Target, a bacterial transcriptional regulator of the AraC family: MGHSEDELWQAVINCDERLDGEFFYGVKTVGVYCRPSCKSRTPLRKNVHYFKTRPEAEKAGFRPCKRCRPDLFDYDPMLKIASQTKALIDDYYRERERLKEEMKHLGVSANHLSVIFKRHYGVPPKDYLNQKRIESAKKLLAETALPIIEIAEDIGFDSLSAFYGFFRRQTGTTPNSYRREHRTAKKATEEHVS

Starting design, an 89-residue minibinder: YSALERRMAWYERTKARYAEEMRGSPAEEQLKRLYARYDRAVAAAKSRAEKRAAVRRRNRKLDRFLGRYRRAQRRARGGSDDEEEEDDF

The predicted pose of the binder on its target:
């Protein structure tokens, strides 16, 4: 452990989530082990043991705390934040206001999130979002006859002008030109085979 | 919870959040018509796939309405309504 016992104890009494994944503590009188951010009643310092890993705590005979569930906790909080960010983008890339709301609830600054996400996924979250949006736009342009304004609205743009700017930046061409070159769908009003 | 359940929960929370803020404004009437239209569409869905699609469309329409509403409120307070650039992060 890279911390003194006093530092570990301060993390316990302050429920310091910044140290989650760096150590676990066992409470001898109850027989459970917890993560530093556990909201359970603070134990007496003399009854606390520290462990670097969950297997060490379990080998010592401690069971996981039911309140903080250290057995289900992801040891790498940065990977957890990155994966949560990706899941939010995957779920909500078409719901701009919802996505903004959910991203704020992650509890990290935009700059810090960008560093974390790029480390794990190779691109900033903004670029990942734009990839999802452009992939969806291309598919709708090629496979449907939906009006371009409806496609823009479907992927989260408030105006056609914003969508055209986005599309040109991402692809180098216009939505109309892209559709003409890649259309696989029949005309919107055409009935097929009978 | 499933993606469908999360979307349904968000919709109900969001309705509750804005009910008082929009009370007595023109936005309230527009929002009530949006709810009536899309709640009916969700109720009319005949399959799980249709329900998922109707819920997504409803949530998308509310989300877009709220984005326009927030931009209008920002302009009324003297803020700049910048381009729809997607620099959210």
């Amino acid at each position: 452990m890279g911390h003194s016992e006093d530092e570990l104890w301060q993390a316990v009494i302050n429920c310091d989530e910044r140290l989650d994944g760096e150590f676990f503590y066992g409470v001898k009188t109850v027989g459970v082990y917890c993560r530093p951010s556990c909201k359970s009643r603070t134990p007496l310092r003399k009854n606390v043991h520290y462990f670097k890993t969950r297997p060490e705590a379990e080998k010592a005979g401690f069971r996981p705390c039911k309140r903080c569930r250290p057995d289900l906790f992801d040891y790498d909080p940065m990977l957890k934040i990155a994966s949560q960010t990706k899941a939010l983008i995957d779920d909500y890339y078409r719901e701009r206001e919802r996505l903004k709301e959910e991203m704020k609830h992650l509890g990290v600054s935009a700059n810090h999130l960008s560093v974390i996400f790029k480390r794990h996924y190779g691109v900033p979250p903004k670029d990942y979002l734009n990839q999802k949006r452009i992939e969806s736009a291309k598919k709708l342009l090629a496979e449907t006859a939906l009006p371009i304004i409806e496609i823009a609205e479907d992927i989260g743009f408030d105006s056609l002008s914003a969508f055209y700017g986005f599309f040109r930046r991402q692809t180098g061409t216009t939505p109309n030109s892209y559709r003409r070159e890649h259309r696989t769908a029949k005309k919107a009003t055409e009935e097929h085979v009978s | 919870y499933s993606a469908l359940e999360r979307r349904m929960a968000w919709y109900e929370r969001t309705k509750a959040r804005y009910a008082e803020e929009m009370r007595g404004s023109p936005a309230e009437e527009q929002l009530k018509r949006l709810y009536a239209r899309y709640d009916r569409a969700v109720a009319a869905a005949k399959s799980r796939a249709e329900k998922r699609a109707a819920v997504r469309r409803r949530n998308r329409k509310l989300d877009r309405f709220l984005g326009r509403y927030r931009r209008a409120q920002r302009r009324a307070r003297g803020g700049s309504d910048d381009e729809e650039e997607e620099d959210d992060f």

The site centres on a highly charged stretch of the target, from Asp91 to Glu101. It also takes in an acidic patch formed by target Glu153, Asp154 and Asp158, and a nonpolar patch around target Met103 and Leu129. The binder meets this surface with helix 1, helix 3 and an acidic C-terminal tail. All structures and binding effects described here are computed, not measured.

Each round edits the best binder so far, called the reference, and is compared with it. The starting design is the first reference.

## Round 1: Arg7Lys

Binder Arg7, on helix 1, forms a salt bridge with target Glu95 and a hydrogen bond to the backbone of target Asp91. With Arg7Lys, predicted affinity is far lower, and no reliable complex emerges. Lysine keeps the charge but lacks arginine's branched hydrogen-bonding group, so positive charge alone seems insufficient here.

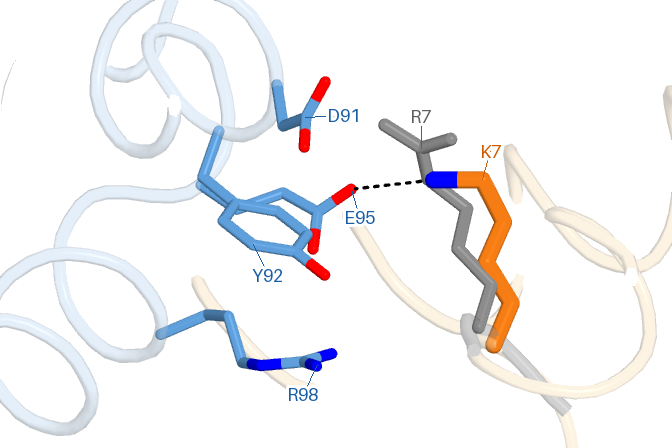
Arg7Lys near target Asp91, Tyr92, Glu95 and Arg98, with the old side chain gray, the new one orange and target residues blue. Throughout, dashed lines are the polar contacts of just the one model drawn; some don't hold up in repeat predictions, and the text doesn't count them.

## Round 2: Arg17His

Arg17His replaces a helix 1 residue that pairs with target Glu101. The variant is predicted to bind much more weakly, and its position on the target becomes uncertain. Histidine is shorter and mostly uncharged, so it probably cannot maintain the salt bridge.

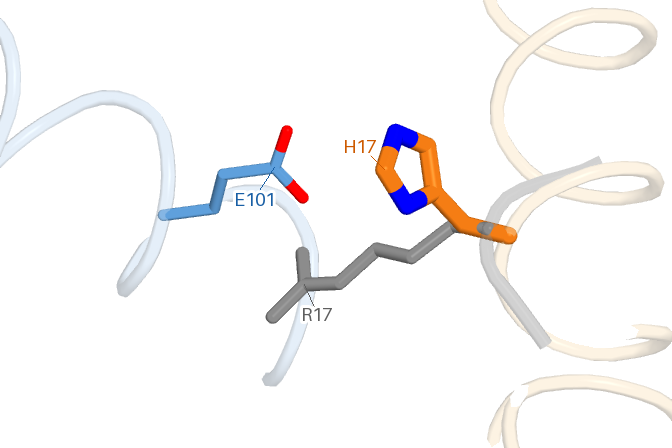
Arg17His overlaid on the reference pose, beside target Glu101.

## Round 3: Asp63Gln and Phe89Leu

Binder Asp63, on helix 3, rests against target Glu95 and Glu97 and hydrogen-bonds to the backbone of target Arg96, Glu97 and Arg98. Binder Phe89 ends the tail, lying on target Leu99, Met103, Pro125, Lys126 and Leu129. Together, Asp63Gln and Phe89Leu are strongly disfavored by the calculation, which yields no dependable pose. Losing a carboxylate suited to backbone NH groups is a plausible cause, but this round cannot separate the edits.

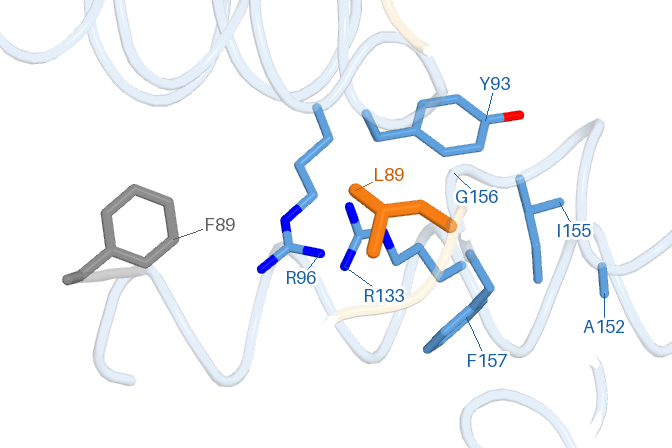
Phe89Leu overlaid on the reference pose, with target residues including Tyr93, Arg96, Arg133 and Phe157.

## Round 4: Asp88Trp

In the tail, Asp88Trp replaces a salt-bridge partner of target Arg96. Predicted affinity decreases sharply, and the new contacts cannot be assigned with confidence. The loss of negative charge, the bulk of the indole ring or both may be responsible.

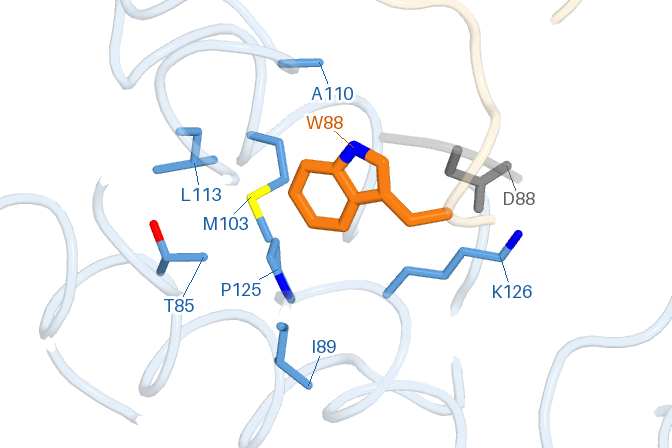
Asp88Trp with target residues including Ile89, Met103, Pro125 and Lys126.

## Round 5: Arg60Asn

Binder Arg60 extends from helix 3 across target Arg94, Glu95 and Asp154. The Arg60Asn variant is predicted to bind far more weakly, with no well-defined binding mode. A short polar amide probably covers too little of this surface.

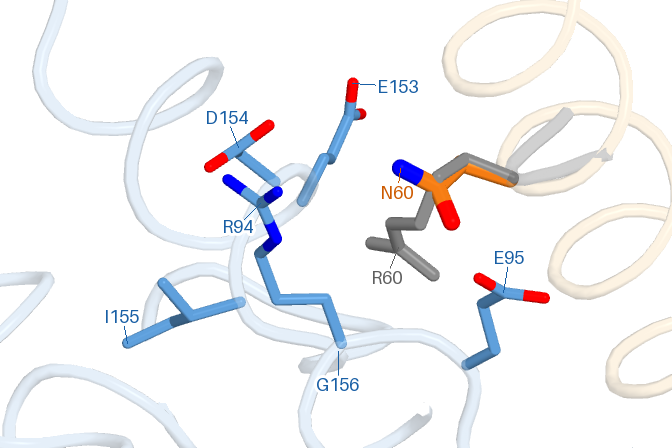
Arg60Asn overlaid on the reference pose, near target Arg94, Glu95, Glu153 and Asp154.

## Round 6: Arg48Lys and Asp63Arg

Both edits fall on helix 3: Arg48Lys changes a residue with no lasting target contact, while Asp63Arg changes the one bonded to the backbone of target Arg96 through Arg98. Predicted affinity is much lower, and the binder cannot be placed reliably. Suspicion falls on Asp63Arg, since a long cation is a poor substitute for a compact hydrogen-bond acceptor, although its effect is not isolated.

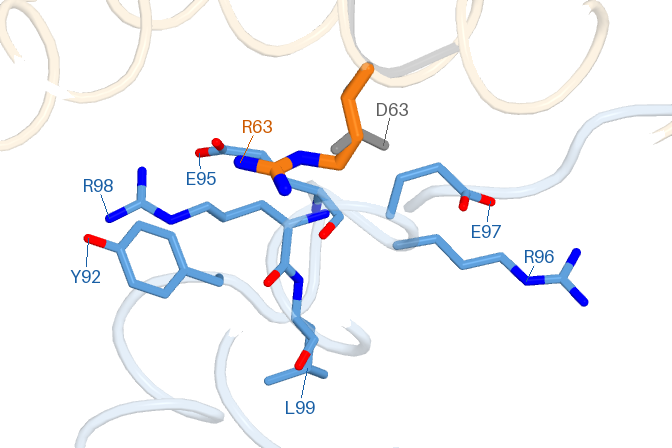
Asp63Arg overlaid on the reference pose, near target Tyr92 and Glu95 through Leu99.

## Round 7: Arg7Asp

Arg7Asp reverses the charge of the helix 1 residue that engages target Glu95 and the backbone of target Asp91. The variant is predicted to bind more tightly and becomes the reference.

Binder Asp7 takes a different partner, forming a salt bridge with target Arg98. Close approaches between like charges also disappear, one between binder Arg13 and target Arg98, another between binder Arg71 and target Arg96. An acid probably helps the arginine-rich helix sit beside the target's own positive charge.

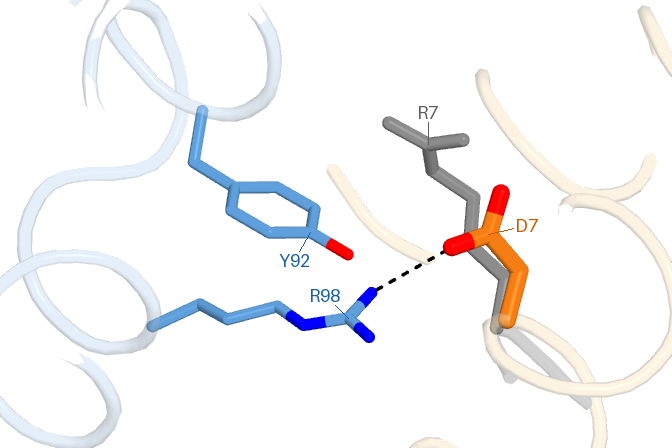
Arg7Asp beside target Tyr92 and Arg98, with the earlier binder overlaid on the variant's pose.

## Round 8: Arg60Trp and Arg71Tyr

Arg60Trp and Arg71Tyr put aromatic rings on helix 3. In the reference, binder Arg60 pairs with target Asp154 and lies against target Glu95 and the like-charged Arg94, while binder Arg71 pairs with target Asp158. Predicted affinity increases, and both edits are carried forward.

Binder Trp60 covers target Arg94, Glu95 and Asp154, and binder Tyr71 leans on target Asp158 and Ser159. Elsewhere, binder Arg56 gains a salt bridge to target Glu95, and binder Arg64 and Asp88 reach target Gly156 and Leu129, respectively. Binder Asp87 loses its bridge to target Arg133. Broad ring surfaces and less repulsion may outweigh the lost ion pairs, but neither edit can be credited alone.

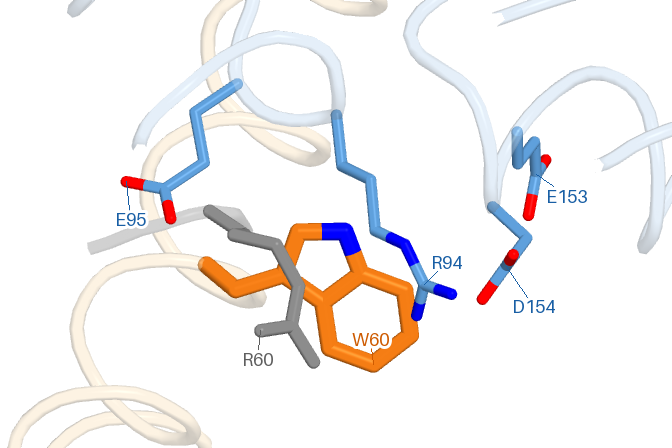
Arg60Trp with target Arg94, Glu95, Glu153 and Asp154.

## Round 9: Arg6Asp and Asp63Glu

Arg6Asp reverses a helix 1 charge that now sits near target Arg18, and Asp63Glu lengthens the acid bonded to the backbone of target Arg96 through Arg98. The calculation strongly disfavors the pair and gives no trustworthy complex. An extra methylene could misalign the backbone hydrogen bonds even with the charge preserved, though Arg6Asp may also contribute.

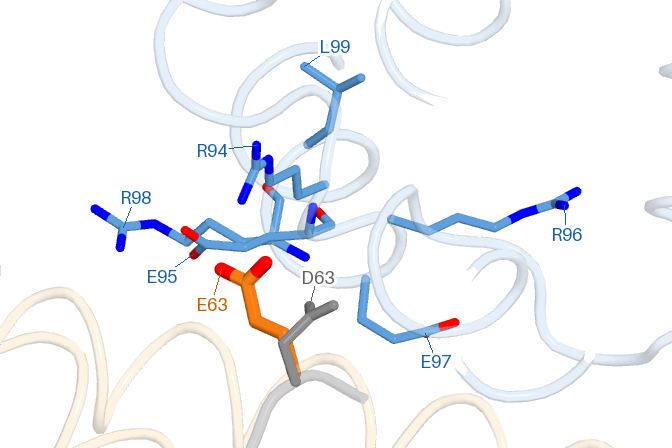
Asp63Glu overlaid on the reference pose, near target Arg94 through Leu99.

## Round 10: Leu66Val

Leu66Val shortens a helix 3 side chain that only grazes target Glu97. Predicted affinity is higher, so the edit joins the reference.

Binder Val66 now sits against target Glu97. Binder Arg6 gains a salt bridge to target Asp91, binder Tyr18 a hydrogen bond to target Glu101, and binder Trp60 contact with target Glu153. Meanwhile, binder Trp10 and Arg13 lose their polar links to target Glu101, and binder Arg56 loses its bond to the backbone of target Asp91. Such scattered changes suggest that the smaller residue lets the helices settle differently on the target.

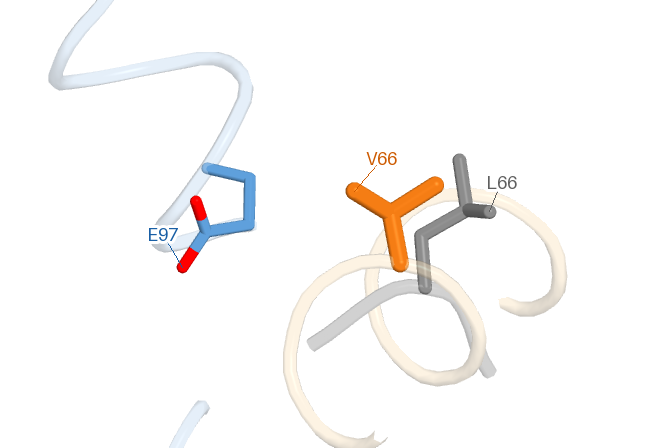
Leu66Val beside target Glu97.

## Round 11: Trp60Val

Binder Trp60 spans target Arg94, Glu153 and Asp154 and hydrogen-bonds to the backbone of that aspartate. With Trp60Val, the binder is predicted to bind more weakly, so tryptophan stays.

Valine touches only target Arg94, and binder Tyr71 comes away from target Asp158 and Ser159. Binder Arg6 gains a hydrogen bond to target Tyr92 but approaches the like charge of target Arg98. Taken with Arg60Asn, this suggests that position 60 needs a side chain large enough to reach the acidic patch.

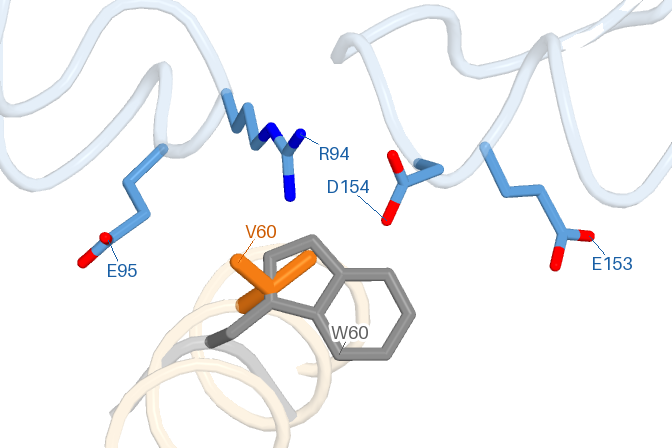
Trp60Val with target Arg94, Glu95, Glu153 and Asp154.

## Round 12: Asp87Glu

Asp87Glu lengthens a tail acid that forms a salt bridge with target Arg96. Predicted affinity is essentially unchanged, and the reference stands. Binder Glu87 only brushes target Arg96 and Lys100, but binder Glu84 now lies against that arginine, adding a salt bridge and a backbone hydrogen bond. Neighbouring tail acids seem able to cover for one another.

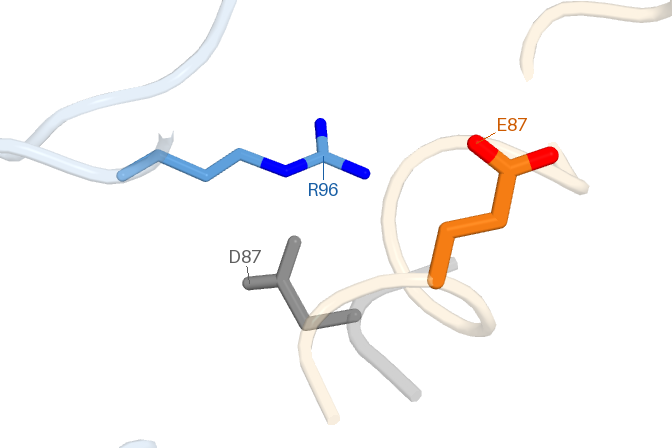
Asp87Glu near target Arg96, with the reference overlaid on the variant's pose.

## Round 13: Asp7Leu and Val66Ser

Binder Asp7 hydrogen-bonds to target Tyr92 and pairs with target Arg98, while binder Val66 contacts target Glu97. Combining Asp7Leu with Val66Ser lowers predicted affinity steeply and leaves the bound arrangement unresolved. Leucine cannot make aspartate's polar contacts, and serine offers less nonpolar surface than valine, so either edit could account for the drop.

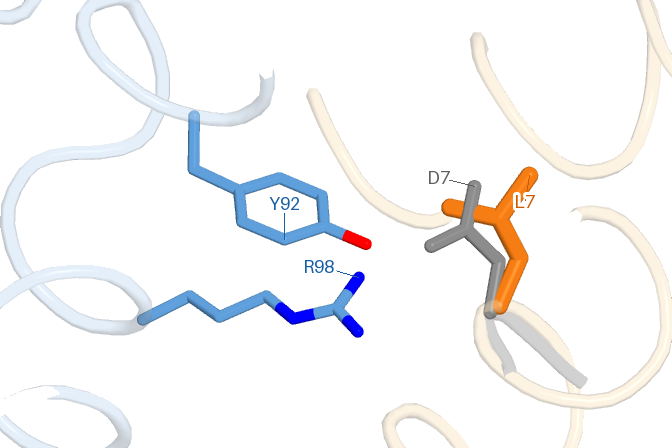
Asp7Leu overlaid on the reference pose, beside target Tyr92 and Arg98.

## Round 14: Phe89Leu

Phe89Leu, now on its own, replaces the terminal ring that rests on target Met103 and Leu129. The variant is predicted to bind about as tightly as the reference, which keeps phenylalanine. Leucine contacts the same residues, along with target Pro125 and Lys126, so this patch apparently does not require an aromatic ring. The result points to Asp63Gln as the likelier cause in round 3, although the binder has changed since then.

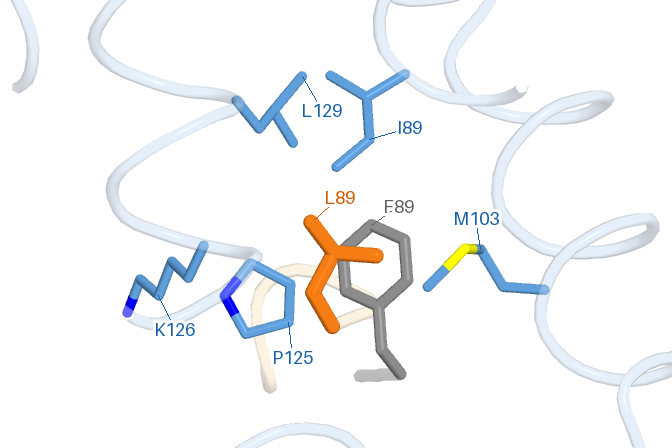
Phe89Leu among target Ile89, Met103, Pro125, Lys126 and Leu129, with the reference overlaid on the variant's pose.

## Round 15: Glu83Asp

Glu83Asp shortens a tail residue in marginal contact with target Ala162. The calculation shows no clear preference, and the edit is not kept. Binder Asp83 has no persistent partner, and binder Arg64 loses a hydrogen bond to the backbone of target Phe157. Position 83 probably lies too far toward the edge of the interface for its length to matter.

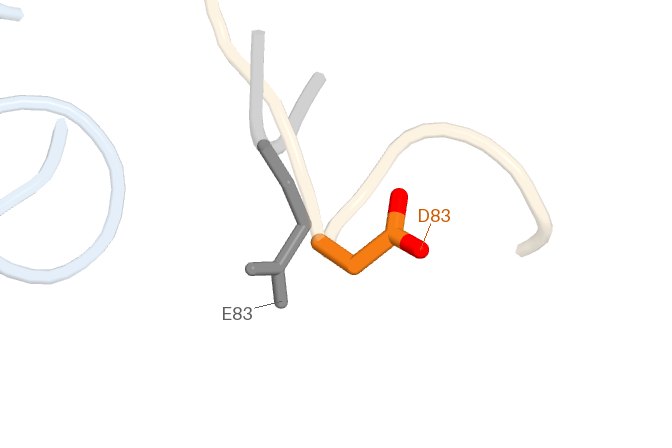
Glu83Asp, with the reference overlaid on the variant's pose and no target residue close enough to draw.

## Round 16: Asp7Phe

Asp7Phe places an aromatic ring where the binder's aspartate bonds to target Tyr92 and Arg98. Predicted affinity is far lower. The ring hardly engages either residue, binder Arg6 loses its salt bridge to target Asp91, and binder Tyr71 leaves target Asp158 and Ser159. Alongside the other variants at position 7, this suggests that well-placed polar contacts matter here and that hydrophobic bulk cannot replace them.

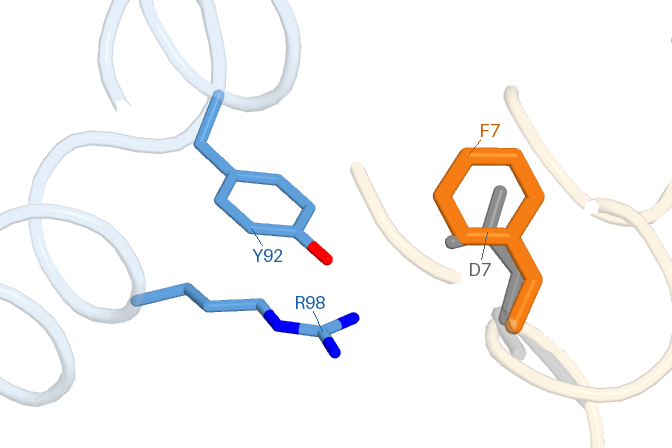
Asp7Phe beside target Tyr92 and Arg98, with the reference overlaid on the variant's pose.

## Round 17: Tyr18Ala and Asp63Arg

Tyr18Ala removes a helix 1 side chain that touches and hydrogen-bonds to target Glu101, while Asp63Arg replaces the acid holding the backbone of target Arg96 through Arg98. This variant is predicted to bind much more weakly, and no convincing pose is found. The result matches every other variant lacking binder Asp63, although the missing tyrosine may add to the loss.

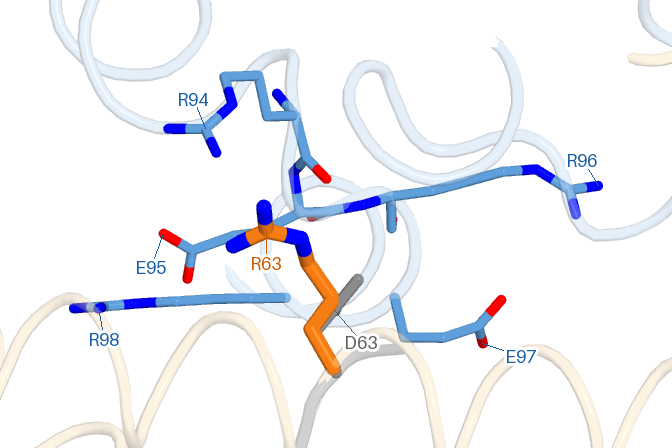
Asp63Arg overlaid on the reference pose, near target Arg94 through Arg98.

## Round 18: Glu85Gln

Glu85Gln neutralizes a tail residue that lightly touches target Arg96. Predicted affinity stays about level, and the reference is retained. Binder Gln85 lies against target Arg96 and Phe157 and hydrogen-bonds to the backbone of target Gly156 and Asp158, while the backbone of binder Glu86 gains a bond to target Arg96. The contacts do not explain why these additions bring no predicted gain.

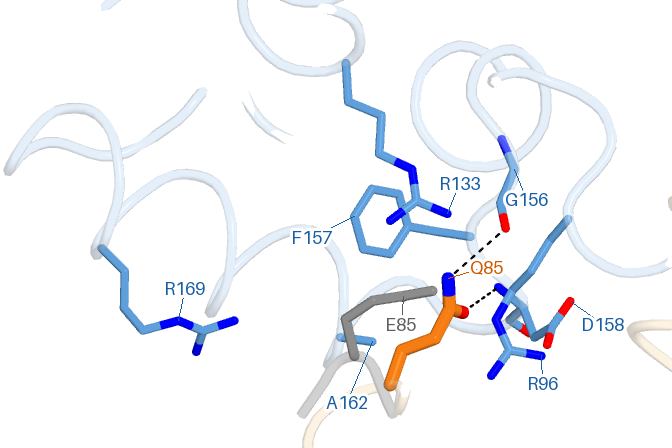
Glu85Gln with target residues including Arg96, Gly156, Phe157 and Asp158.

## The best design and what the predictions favor

The best design carries Arg7Asp, Arg60Trp, Leu66Val and Arg71Tyr, and is predicted to bind far more tightly than the start.

Its sequence: YSALERDMAWYERTKARYAEEMRGSPAEEQLKRLYARYDRAVAAAKSRAEKRAAVRRRNWKLDRFVGRYRYAQRRARGGSDDEEEEDDF

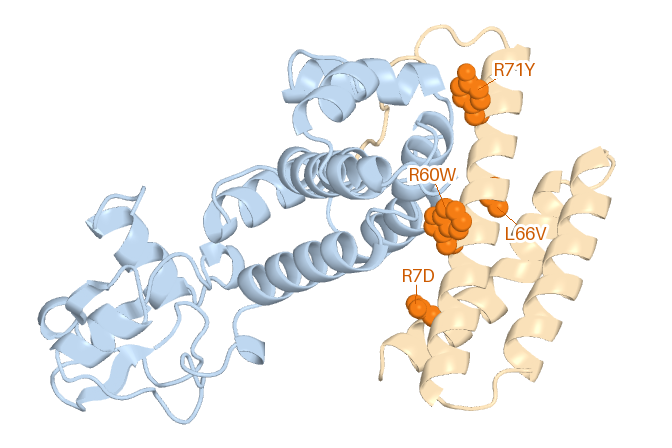
The whole final complex, with the target pale blue, the binder pale orange and the side chains that differ from the start as orange spheres.

At the centre of the site, the predictions favor an aspartate at binder position 63, accepting hydrogen bonds from the backbone of target Arg96 through Arg98. Every variant that replaces it has far lower predicted affinity, although each also carries a second edit.

On helix 1, they favor Asp7 facing target Tyr92 and Arg98, and Arg17 paired with target Glu101. On helix 3, they favor a large side chain at position 60 and a compact valine at 66, with Trp60 and Tyr71 as the best combination tried. Binder Arg6, Trp10, Tyr18, Arg64 and Arg70 also contribute modelled contacts, but none is tested alone.

In the tail, the predictions favor keeping acids near target Arg96, and accept either phenylalanine or leucine at binder position 89 against target Met103 and Leu129. Conservative edits at binder positions 83, 85 and 87 make little computed difference.

The predictions argue against lysine or hydrophobic residues at binder position 7, histidine at 17, small side chains at 60 and tryptophan at 88, and they caution against any change in length or charge at 63.